# Designing a minibinder against an actinomycete sigma24 factor

How does a small protein grip a surface that is both oily and charged? Burying nonpolar side chains is favorable, but charged groups stripped of water need new partners. The largely helical site considered here, on the RNA polymerase sigma24 factor from Actinomycetes, poses this problem by mixing leucines and aromatic rings with arginines and carboxylates.

Target sequence: MGRRDDAFTAYYQARAASMRRTAYLLCGDWHTAEDLVQTAYTKLYLAWHRVSAHDRLDQYVRRIVVRSFLDEKRRGSRREYPTDAVPDVAIDASAPEERMVLAAALGRVASRQRAVLVLRFWEDLSVAETAELLGITEGTVKSHTARGLETLRRALPERYSIGAGDPA

Starting 70-residue binder: MKKKKDDDDDDDDEKALREILAYAMRRFRFPDGVSFSDEDIKKMSYDDLTKLLVAALANLLEFEDDLIFE

The predicted pose of the binder on its target:
Amino acid sequence: MGRRDDAFTAYYQARAASMRRTAYLLCGDWHTAEDLVQTAYTKLYLAWHRVSAHDRLDQYVRRIVVRSFLDEKRRGSRREYPTDAVPDVAIDASAPEERMVLAAALGRVASRQRAVLVLRFWEDLSVAETAELLGITEGTVKSHTARGLETLRRALPERYSIGAGDPA
Amino acid sequence: MKKKKDDDDDDDDEKALREILAYAMRRFRFPDGVSFSDEDIKKMSYDDLTKLLVAALANLLEFEDDLIFE
Repeated sequence: MGRRDDAFTAYYQARAASMRRTAYLLCGDWHTAEDLVQTAYTKLYLAWHRVSAHDRLDQYVRRIVVRSFLDEKRRGSRREYPTDAVPDVAIDASAPEERMVLAAALGRVASRQRAVLVLRFWEDLSVAETAELLGITEGTVKSHTARGLETLRRALPERYSIGAGDPA
Repeated sequence: MKKKKDDDDDDDDEKALREILAYAMRRFRFPDGVSFSDEDIKKMSYDDLTKLLVAALANLLEFEDDLIFE
């Protein structure tokens, strides 16, 4: 087993779970999230010599995951489901209803805005770092943040009382 | 002509975050049993609110099934 294979494997084992979670928050689907991560780590493996010489491994993988997600949404938005996402056959009765409401609200945020929210808040990137990763302006990052948060807020049912804790 | 947007944008974001988090705090279990009242959330800084949003997103990762984004 070569030195590249050992170092890559150690890095993958240390970081893949974290990146898989990020991809899941982007796409809402563990299978798609694993595909995005696998694609990104395959590209890292092929570029290992070039990338591993510096402390930029996470940045490289994160960029590929997020850009691949957005590229698929851009190309697929014309061919993606013309209706709502397919209802999961397992609307699990054991899953908390409140998590499903928040998840549905997050899913209504447009893909580019959702990516900005995940990068800004989940990955804790600055406005500038997010702009650089996505290849957009800082003003666009701020606009996507504001619109994404507003969409999330509006998608939460007002019928669920904020103060009294009234369930539907 | 570019304008100073940072302060105004942060105010709008802060309002949205407070409403999102008031909903989530009443519904989600957080690590270490932490909970917050609506009054606590109303007093929090923007930085604290963003950390709570992270905690709410972390709760979504406890799903065993897909989230079904639209």

None of these binders has been made or assayed; all structures and binding effects are computed.

Each trial mutates the template, meaning the best design so far. Mutations carry forward only when a variant outranks it.

## Trial 1: Asp8Glu/Phe28Ile

Asp8Glu/Phe28Ile is expected to hurt. The binder's Asp8, in helix 1, has no stable partner, while its loop residue Phe28 rests against target Glu98 and Leu102. The variant cannot be placed reliably, so its new contacts are unknown.

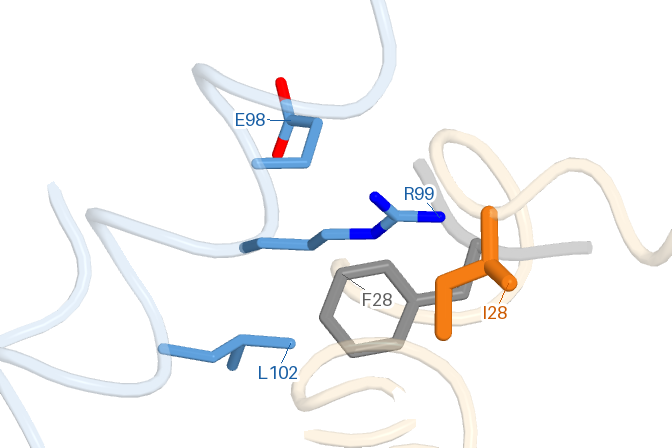
Phe28Ile near target Glu98, Arg99 and Leu102, with the old side chain gray, the new one orange and target residues blue. Dashes in these pictures mark polar contacts in a single prediction; the text goes by what most predictions agree on, which may be fewer bonds.

## Trial 2: Glu19Asp/Leu60Ala

Glu19Asp/Leu60Ala is predicted to impair binding. The binder's Glu19, in helix 1, has no regular partner, but Leu60 in helix 3 nestles among target Leu25, Arg99, Leu102 and Ala103. Alanine may leave that space underfilled, though no dependable pose confirms this.

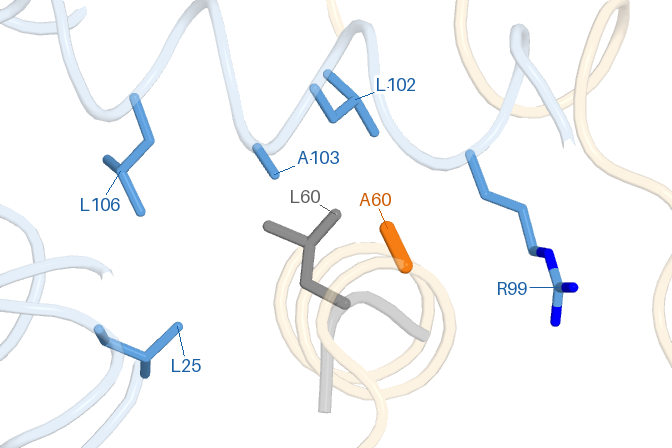
Leu60Ala among target Leu25, Arg99, Leu102 and Ala103.

## Trial 3: Leu53Thr/Leu67Phe

By the score, Leu53Thr/Leu67Phe is inferior. In binder helix 3, Leu53 meets target Phe121, and Leu67 meets target Tyr24, Gly28 and Ala103. One mutation adds polarity and the other bulk, but an uncertain pose leaves the cause open.

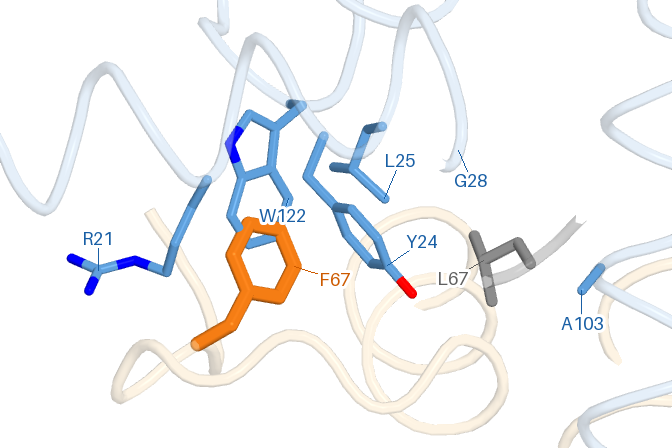
Leu67Phe, overlaid on the template's pose, near target Tyr24, Gly28 and Ala103.

## Trial 4: Val54Ile/Ile68Met

Val54Ile/Ile68Met is expected to reduce affinity. These helix 3 positions originally touch target Trp122 and Ala85, respectively. Both stay nonpolar, and the variant has no trustworthy placement to explain the decline.

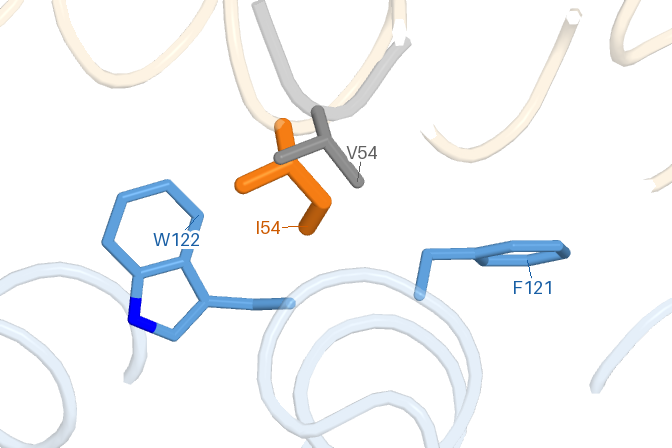
Val54Ile, overlaid on the template's pose, beside target Phe121 and Trp122.

## Trial 5: Glu19Lys/Phe28Ile

Glu19Lys/Phe28Ile is predicted to diminish binding. It reverses a charge in helix 1 and again removes the ring lying against target Glu98 and Leu102. The pose is too uncertain to apportion blame.

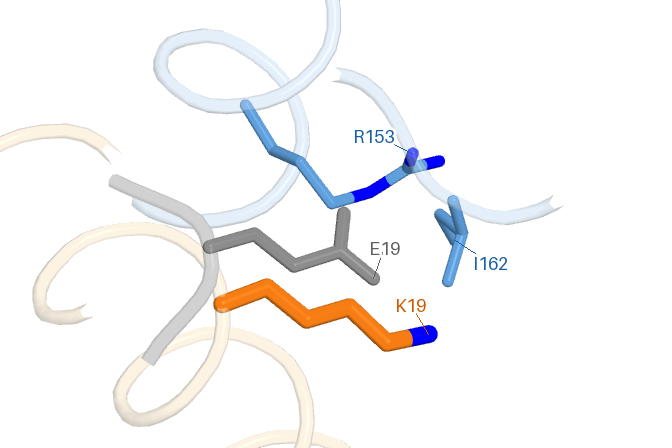
Glu19Lys near target Arg153 and Ile162.

## Trial 6: Glu19Lys

Alone, Glu19Lys is also expected to hurt. The original glutamate has no persistent contact, and the variant docks unconvincingly. Repulsion from nearby target Arg153 is conceivable, but the contacts do not establish it.

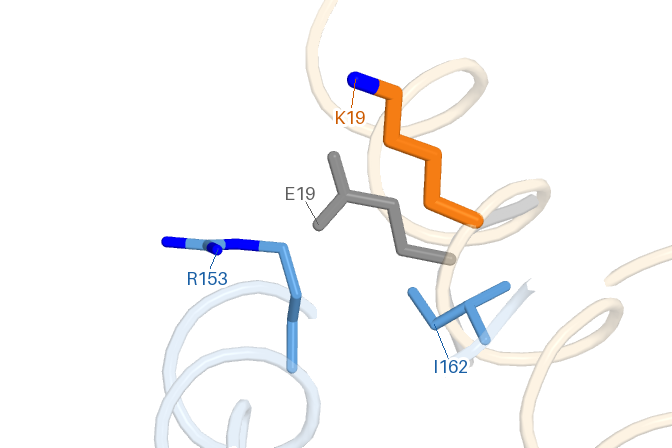
Glu19Lys, overlaid on the template's pose, near target Arg153 and Ile162.

## Trial 7: Ala16Ile/Ala58Phe/Phe63Tyr/Glu70Tyr

Ala16Ile/Ala58Phe/Phe63Tyr/Glu70Tyr is inferior by the score. In the template, Ala16 has no firm partner, Ala58 touches target Trp122, Phe63 touches target Arg99, and terminal Glu70 lies near the like-charged target Asp84. Any relief of that repulsion fails to yield a reliable pose.

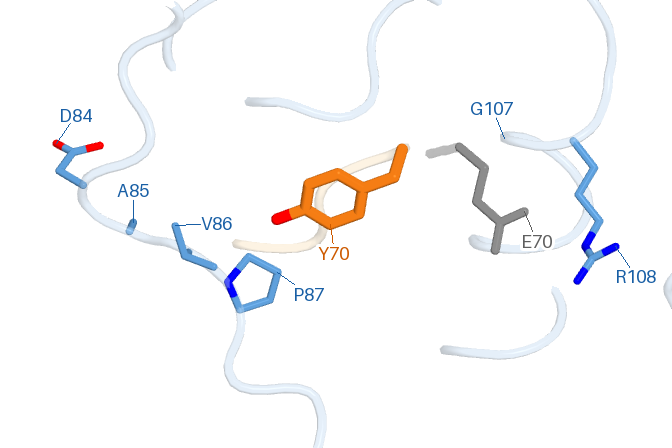
Glu70Tyr near target Asp84, Ala85 and Val86.

## Trial 8: Phe28Ser/Asp65Trp

Phe28Ser/Asp65Trp is predicted to impair binding. Serine strips the loop of its ring, while bulky tryptophan replaces a helix 3 residue whose backbone hydrogen-bonds to target Tyr24. Without a credible pose, the cause is unresolved.

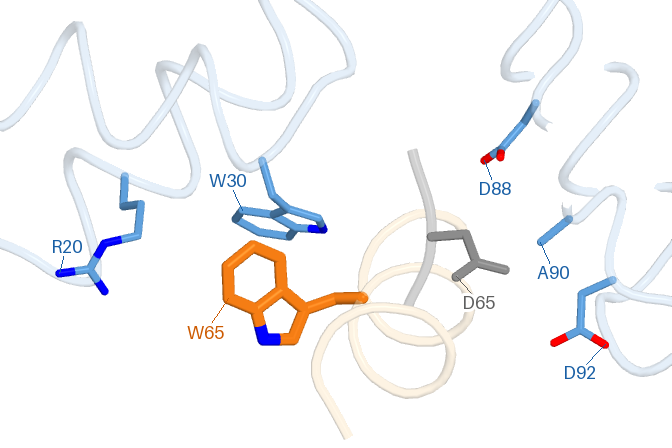
Asp65Trp, overlaid on the template's pose, near target Arg20, Trp30 and Asp88.

## Trial 9: Asp13Gln/Val54Ile

Asp13Gln/Val54Ile is expected to reduce affinity. Glutamine neutralizes a helix 1 residue with no consistent partner, and isoleucine enlarges the side chain beside target Trp122. The pose is uncertain, and Val54Ile again cannot be judged separately.

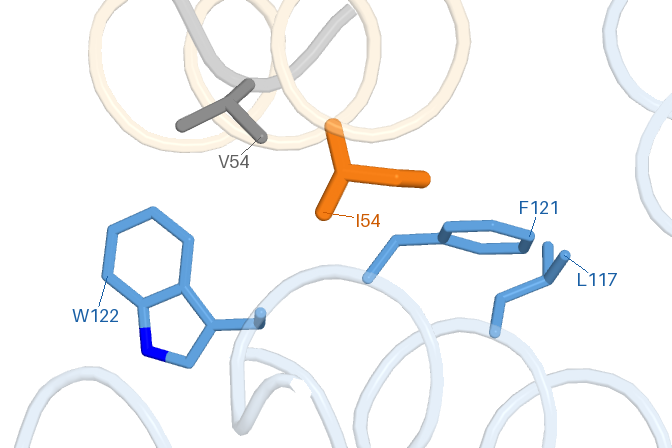
Val54Ile near target Leu117, Phe121 and Trp122.

## Trial 10: Leu57Tyr/Glu62Asp

Leu57Tyr/Glu62Asp is predicted to diminish binding. In binder helix 3, Leu57 sits against target Leu25 and Trp122, and Glu62 forms a salt bridge with target Arg99. Tyrosine might crowd the first site or aspartate fall short of the second, but the placement is too doubtful to tell.

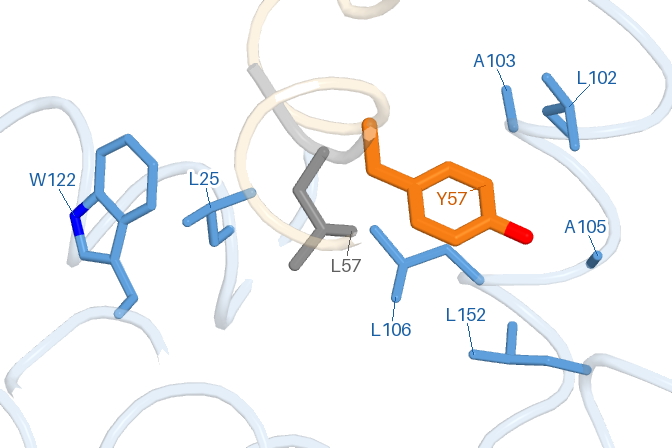
Leu57Tyr among target Leu25, Leu102 and Trp122.

## Trial 11: Val54Lys

Val54Lys is predicted to boost binding and becomes the template. Valine offers target Trp122 only nonpolar contact. Lysine keeps that contact, hydrogen-bonds to the tryptophan's backbone and forms a salt bridge with target Asp124.

A hydrocarbon stem with a charged tip apparently suits a ring next to an acid. The gain survives a shift in pose that separates binder Leu57 from target Leu25.

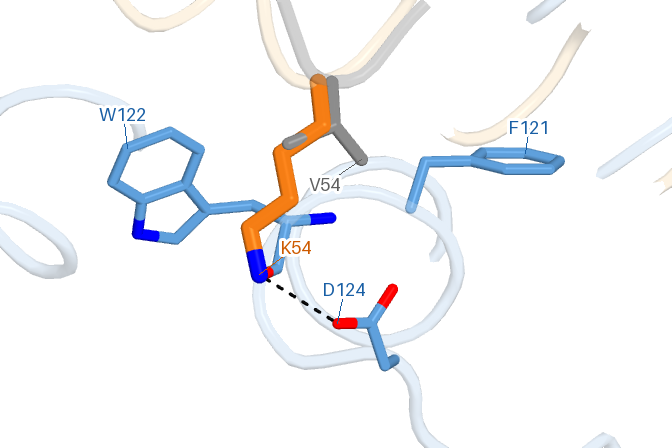
Val54Lys beside target Phe121, Trp122 and Asp124.

## Trial 12: Arg27Asn/Ile68Tyr

Arg27Asn/Ile68Tyr is expected to help, and both mutations are kept. In helix 1, asparagine retains arginine's contact with target Glu98 and adds a hydrogen bond. Tyrosine reaches target Val86, whereas Ile68 has no stable partner in this template.

Either gain may offset what is lost: binder Phe28 leaves target Glu98 and Leu102, and binder Glu70 loses a backbone hydrogen bond to target Lys73.

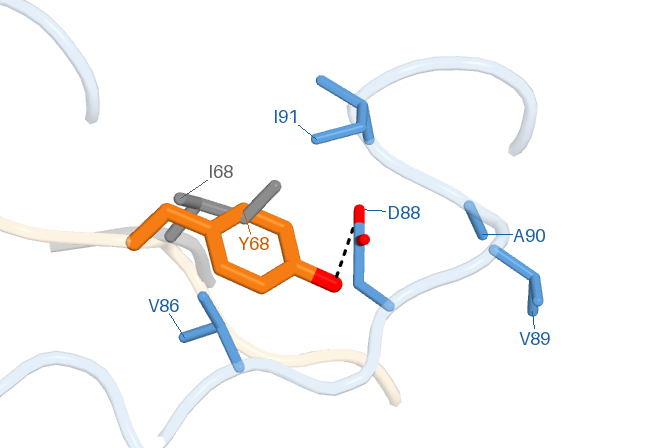
Ile68Tyr near target Val86, Asp88 and Val89.

## Trial 13: Tyr46Phe/Phe63Tyr

Tyr46Phe/Phe63Tyr is inferior by the score. In binder helix 3, Tyr46 grazes target Arg120 and Phe121, while Phe63 lies against target Arg99 and Met100 and makes a backbone hydrogen bond to target Trp30. Neither replacement holds a lasting contact.

The binder shifts and finds other contacts, but its Thr50 and Leu53 leave target Phe121, and its Asn27 loses the hydrogen bond to target Glu98. These losses probably outweigh the gains.

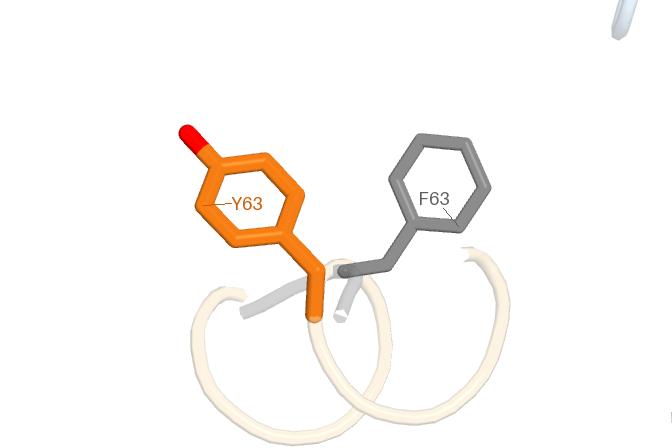
Phe63Tyr, with the old binder overlaid on the new pose and no target residue close enough to draw.

## Trial 14: Leu61Tyr

Leu61Tyr is predicted to impair binding severely. This helix 3 leucine is surrounded by target Arg21, Tyr24, Leu25 and Trp122, and with tyrosine no convincing pose remains. The pocket probably accommodates a branched aliphatic group better than a large, rigid ring.

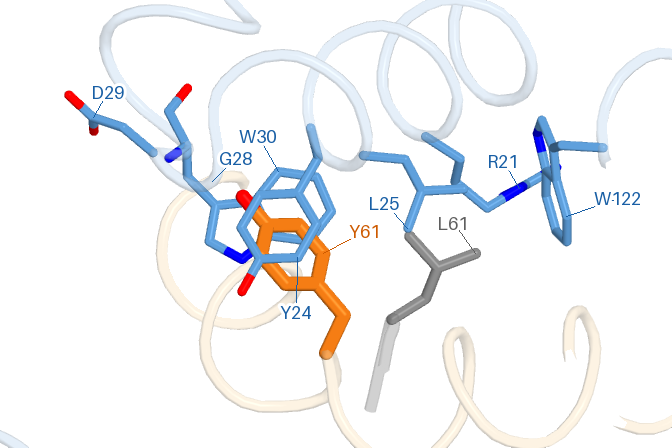
Leu61Tyr, overlaid on the template's pose, among target Arg21, Tyr24, Leu25 and Trp122.

## Trial 15: Ala58Gly/Asn59Asp

Ala58Gly/Asn59Asp is expected to hurt. Aspartate adds a salt bridge to asparagine's contact with target Arg99, but glycine only brushes target Trp122, where alanine fitted closely. The binder also adopts a different pose. Lost packing or a floppier helix 3 may outweigh the new charge pair.

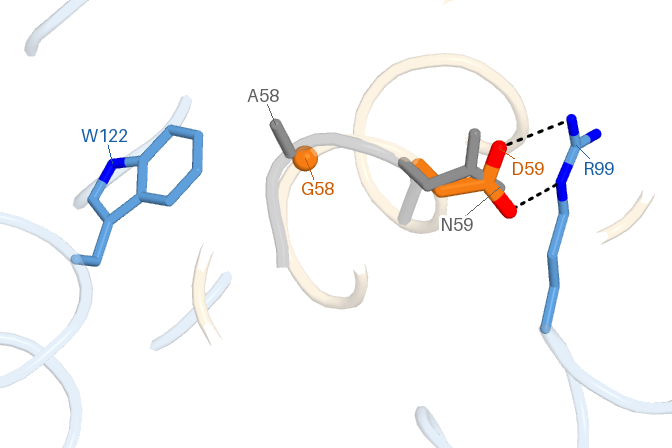
Asn59Asp and Ala58Gly with target Arg99 and Trp122.

## Trial 16: Ala16Asp/Phe28Ile/Ala56Leu/Glu64Met

Ala16Asp/Phe28Ile/Ala56Leu/Glu64Met is expected to enhance affinity and becomes the template. Asp16 keeps alanine's contact with target Leu149 and adds a salt bridge to target Arg153. Ile28 meets target Glu98 and Arg99, where phenylalanine had become disengaged.

In helix 3, Leu56 presses against target Leu102, which alanine only skimmed. Glu64 scarcely reached target Trp30, but Met64 lies against it, Tyr24 and Met100, with a backbone hydrogen bond to the tryptophan. Longer nonpolar groups plausibly fill these spaces better.

The pose shifts, and binder Tyr23 replaces Asn27 in hydrogen-bonding to target Glu98. No single mutation can claim the gain. Phe28Ile, present in two earlier losing variants, is evidently acceptable in this setting.

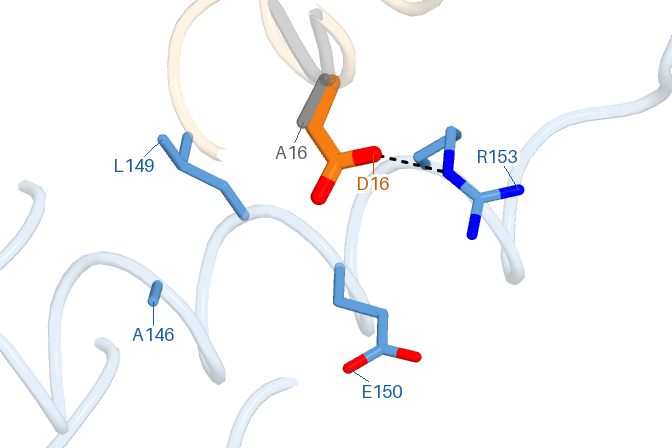
Ala16Asp near target Ala146, Leu149, Glu150 and Arg153.

## Trial 17: Lys54Arg/Leu57Ala/Leu61Phe/Phe63Met

Lys54Arg/Leu57Ala/Leu61Phe/Phe63Met is predicted to diminish binding sharply. Arg54 retains the salt bridge to target Asp124 but loses the hydrogen bond to target Trp122's backbone. Ala57 still touches that tryptophan, with less surface to offer. Met63 keeps target Arg99 but gives up Glu97 and Met100.

Phe61 has the same neighbors as leucine, yet the binder shifts and its Leu56 leaves target Leu102. Crowding at position 61 would agree with Leu61Tyr, although any of these mutations could contribute.

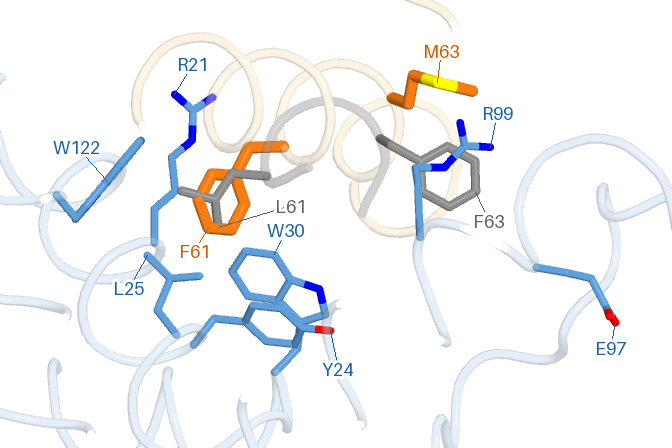
Leu61Phe and Phe63Met near target Tyr24, Leu25, Trp30, Arg99 and Trp122.

## Trial 18: Tyr46Asp/Tyr68Phe

Tyr46Asp/Tyr68Phe is far inferior by the score. Aspartate loses tyrosine's faint contact with target Arg120 and Phe121, while Phe68 touches target Trp30 just as Tyr68 does.

These small local differences hardly explain so large a drop. The shifted pose may matter more, since binder Leu17, Lys54 and Leu60 lose packing against target Leu149, Asp124 and Leu102, respectively.

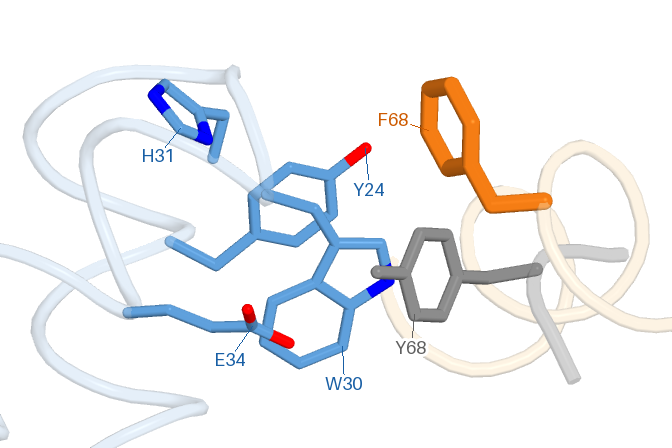
Tyr68Phe near target Tyr24, Trp30, His31 and Glu34.

## Trial 19: Tyr23Trp/Asp65Glu

Tyr23Trp/Asp65Glu is predicted to improve binding, and both mutations are kept. In helix 1, Tyr23 hydrogen-bonds to target Glu98 and touches target Leu156 and Pro157. Tryptophan instead spreads across target Glu98, Val101 and Leu156 and hydrogen-bonds to the backbone of Pro157.

Glu65 preserves aspartate's salt bridge with target Arg21 while adding packing against that arginine and target Trp30. Both mutations seem to bury more surface while retaining a polar partner.

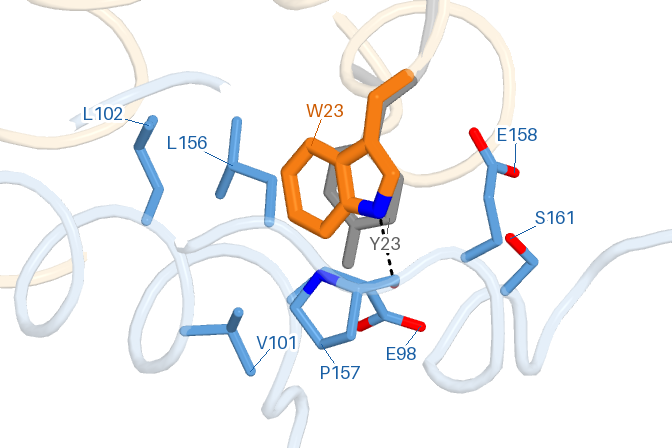
Tyr23Trp among target Glu98, Val101, Leu156 and Pro157.

## The resulting design

The best design carries Ala16Asp, Tyr23Trp, Arg27Asn, Phe28Ile, Val54Lys, Ala56Leu, Glu64Met, Asp65Glu and Ile68Tyr. It is far superior to the start by the score, and its interface is predicted with confidence.

Final sequence: MKKKKDDDDDDDDEKDLREILAWAMRNIRFPDGVSFSDEDIKKMSYDDLTKLLKALLANLLEFMEDLYFE

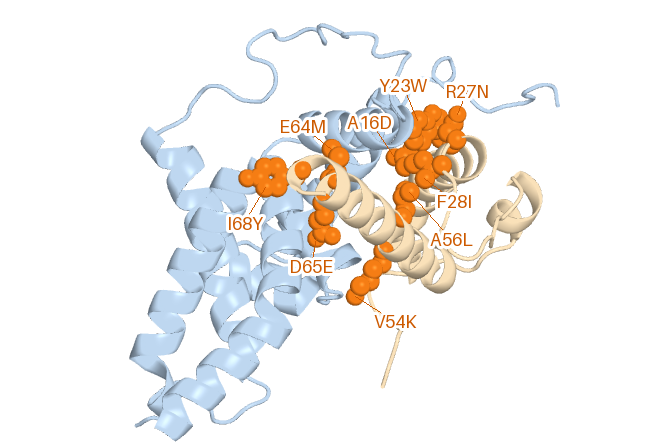
The final complex, with the target pale blue, the binder pale orange and side chains that differ from the start shown as orange spheres.

## What this target wants from a binder

The predictions favor a nonpolar core on binder helix 3. Leu61 fits among target Arg21, Tyr24, Leu25 and Trp122, while Leu56 and Leu60 cover target Leu102. Binder Leu53 meets target Phe121, and Leu57 and Ala58 meet target Trp122. Farther along the binder, Phe63 rests on target Pro96, Arg99 and Met100, and Met64 and Tyr68 on target Trp30.

Helix 1 supplies another nonpolar patch, with Leu17, Ile20 and Trp23 spanning target Val101, Leu149, Leu152 and Leu156.

Around these patches, the predictions favor charged side chains that also pack. Binder Lys54, bridging target Trp122 and Asp124, is the only gain shown in isolation. The binder's Asp16 and Glu19 pair with target Arg153, and its Glu65 with target Arg21.

The clearest substitutions to avoid are tyrosine at binder position 61 and, at least in the starting design, lysine at 19. Combined mutations suggest further caution about phenylalanine at 61, shrinking positions 57, 58 or 60, and replacing Tyr46 or Phe63.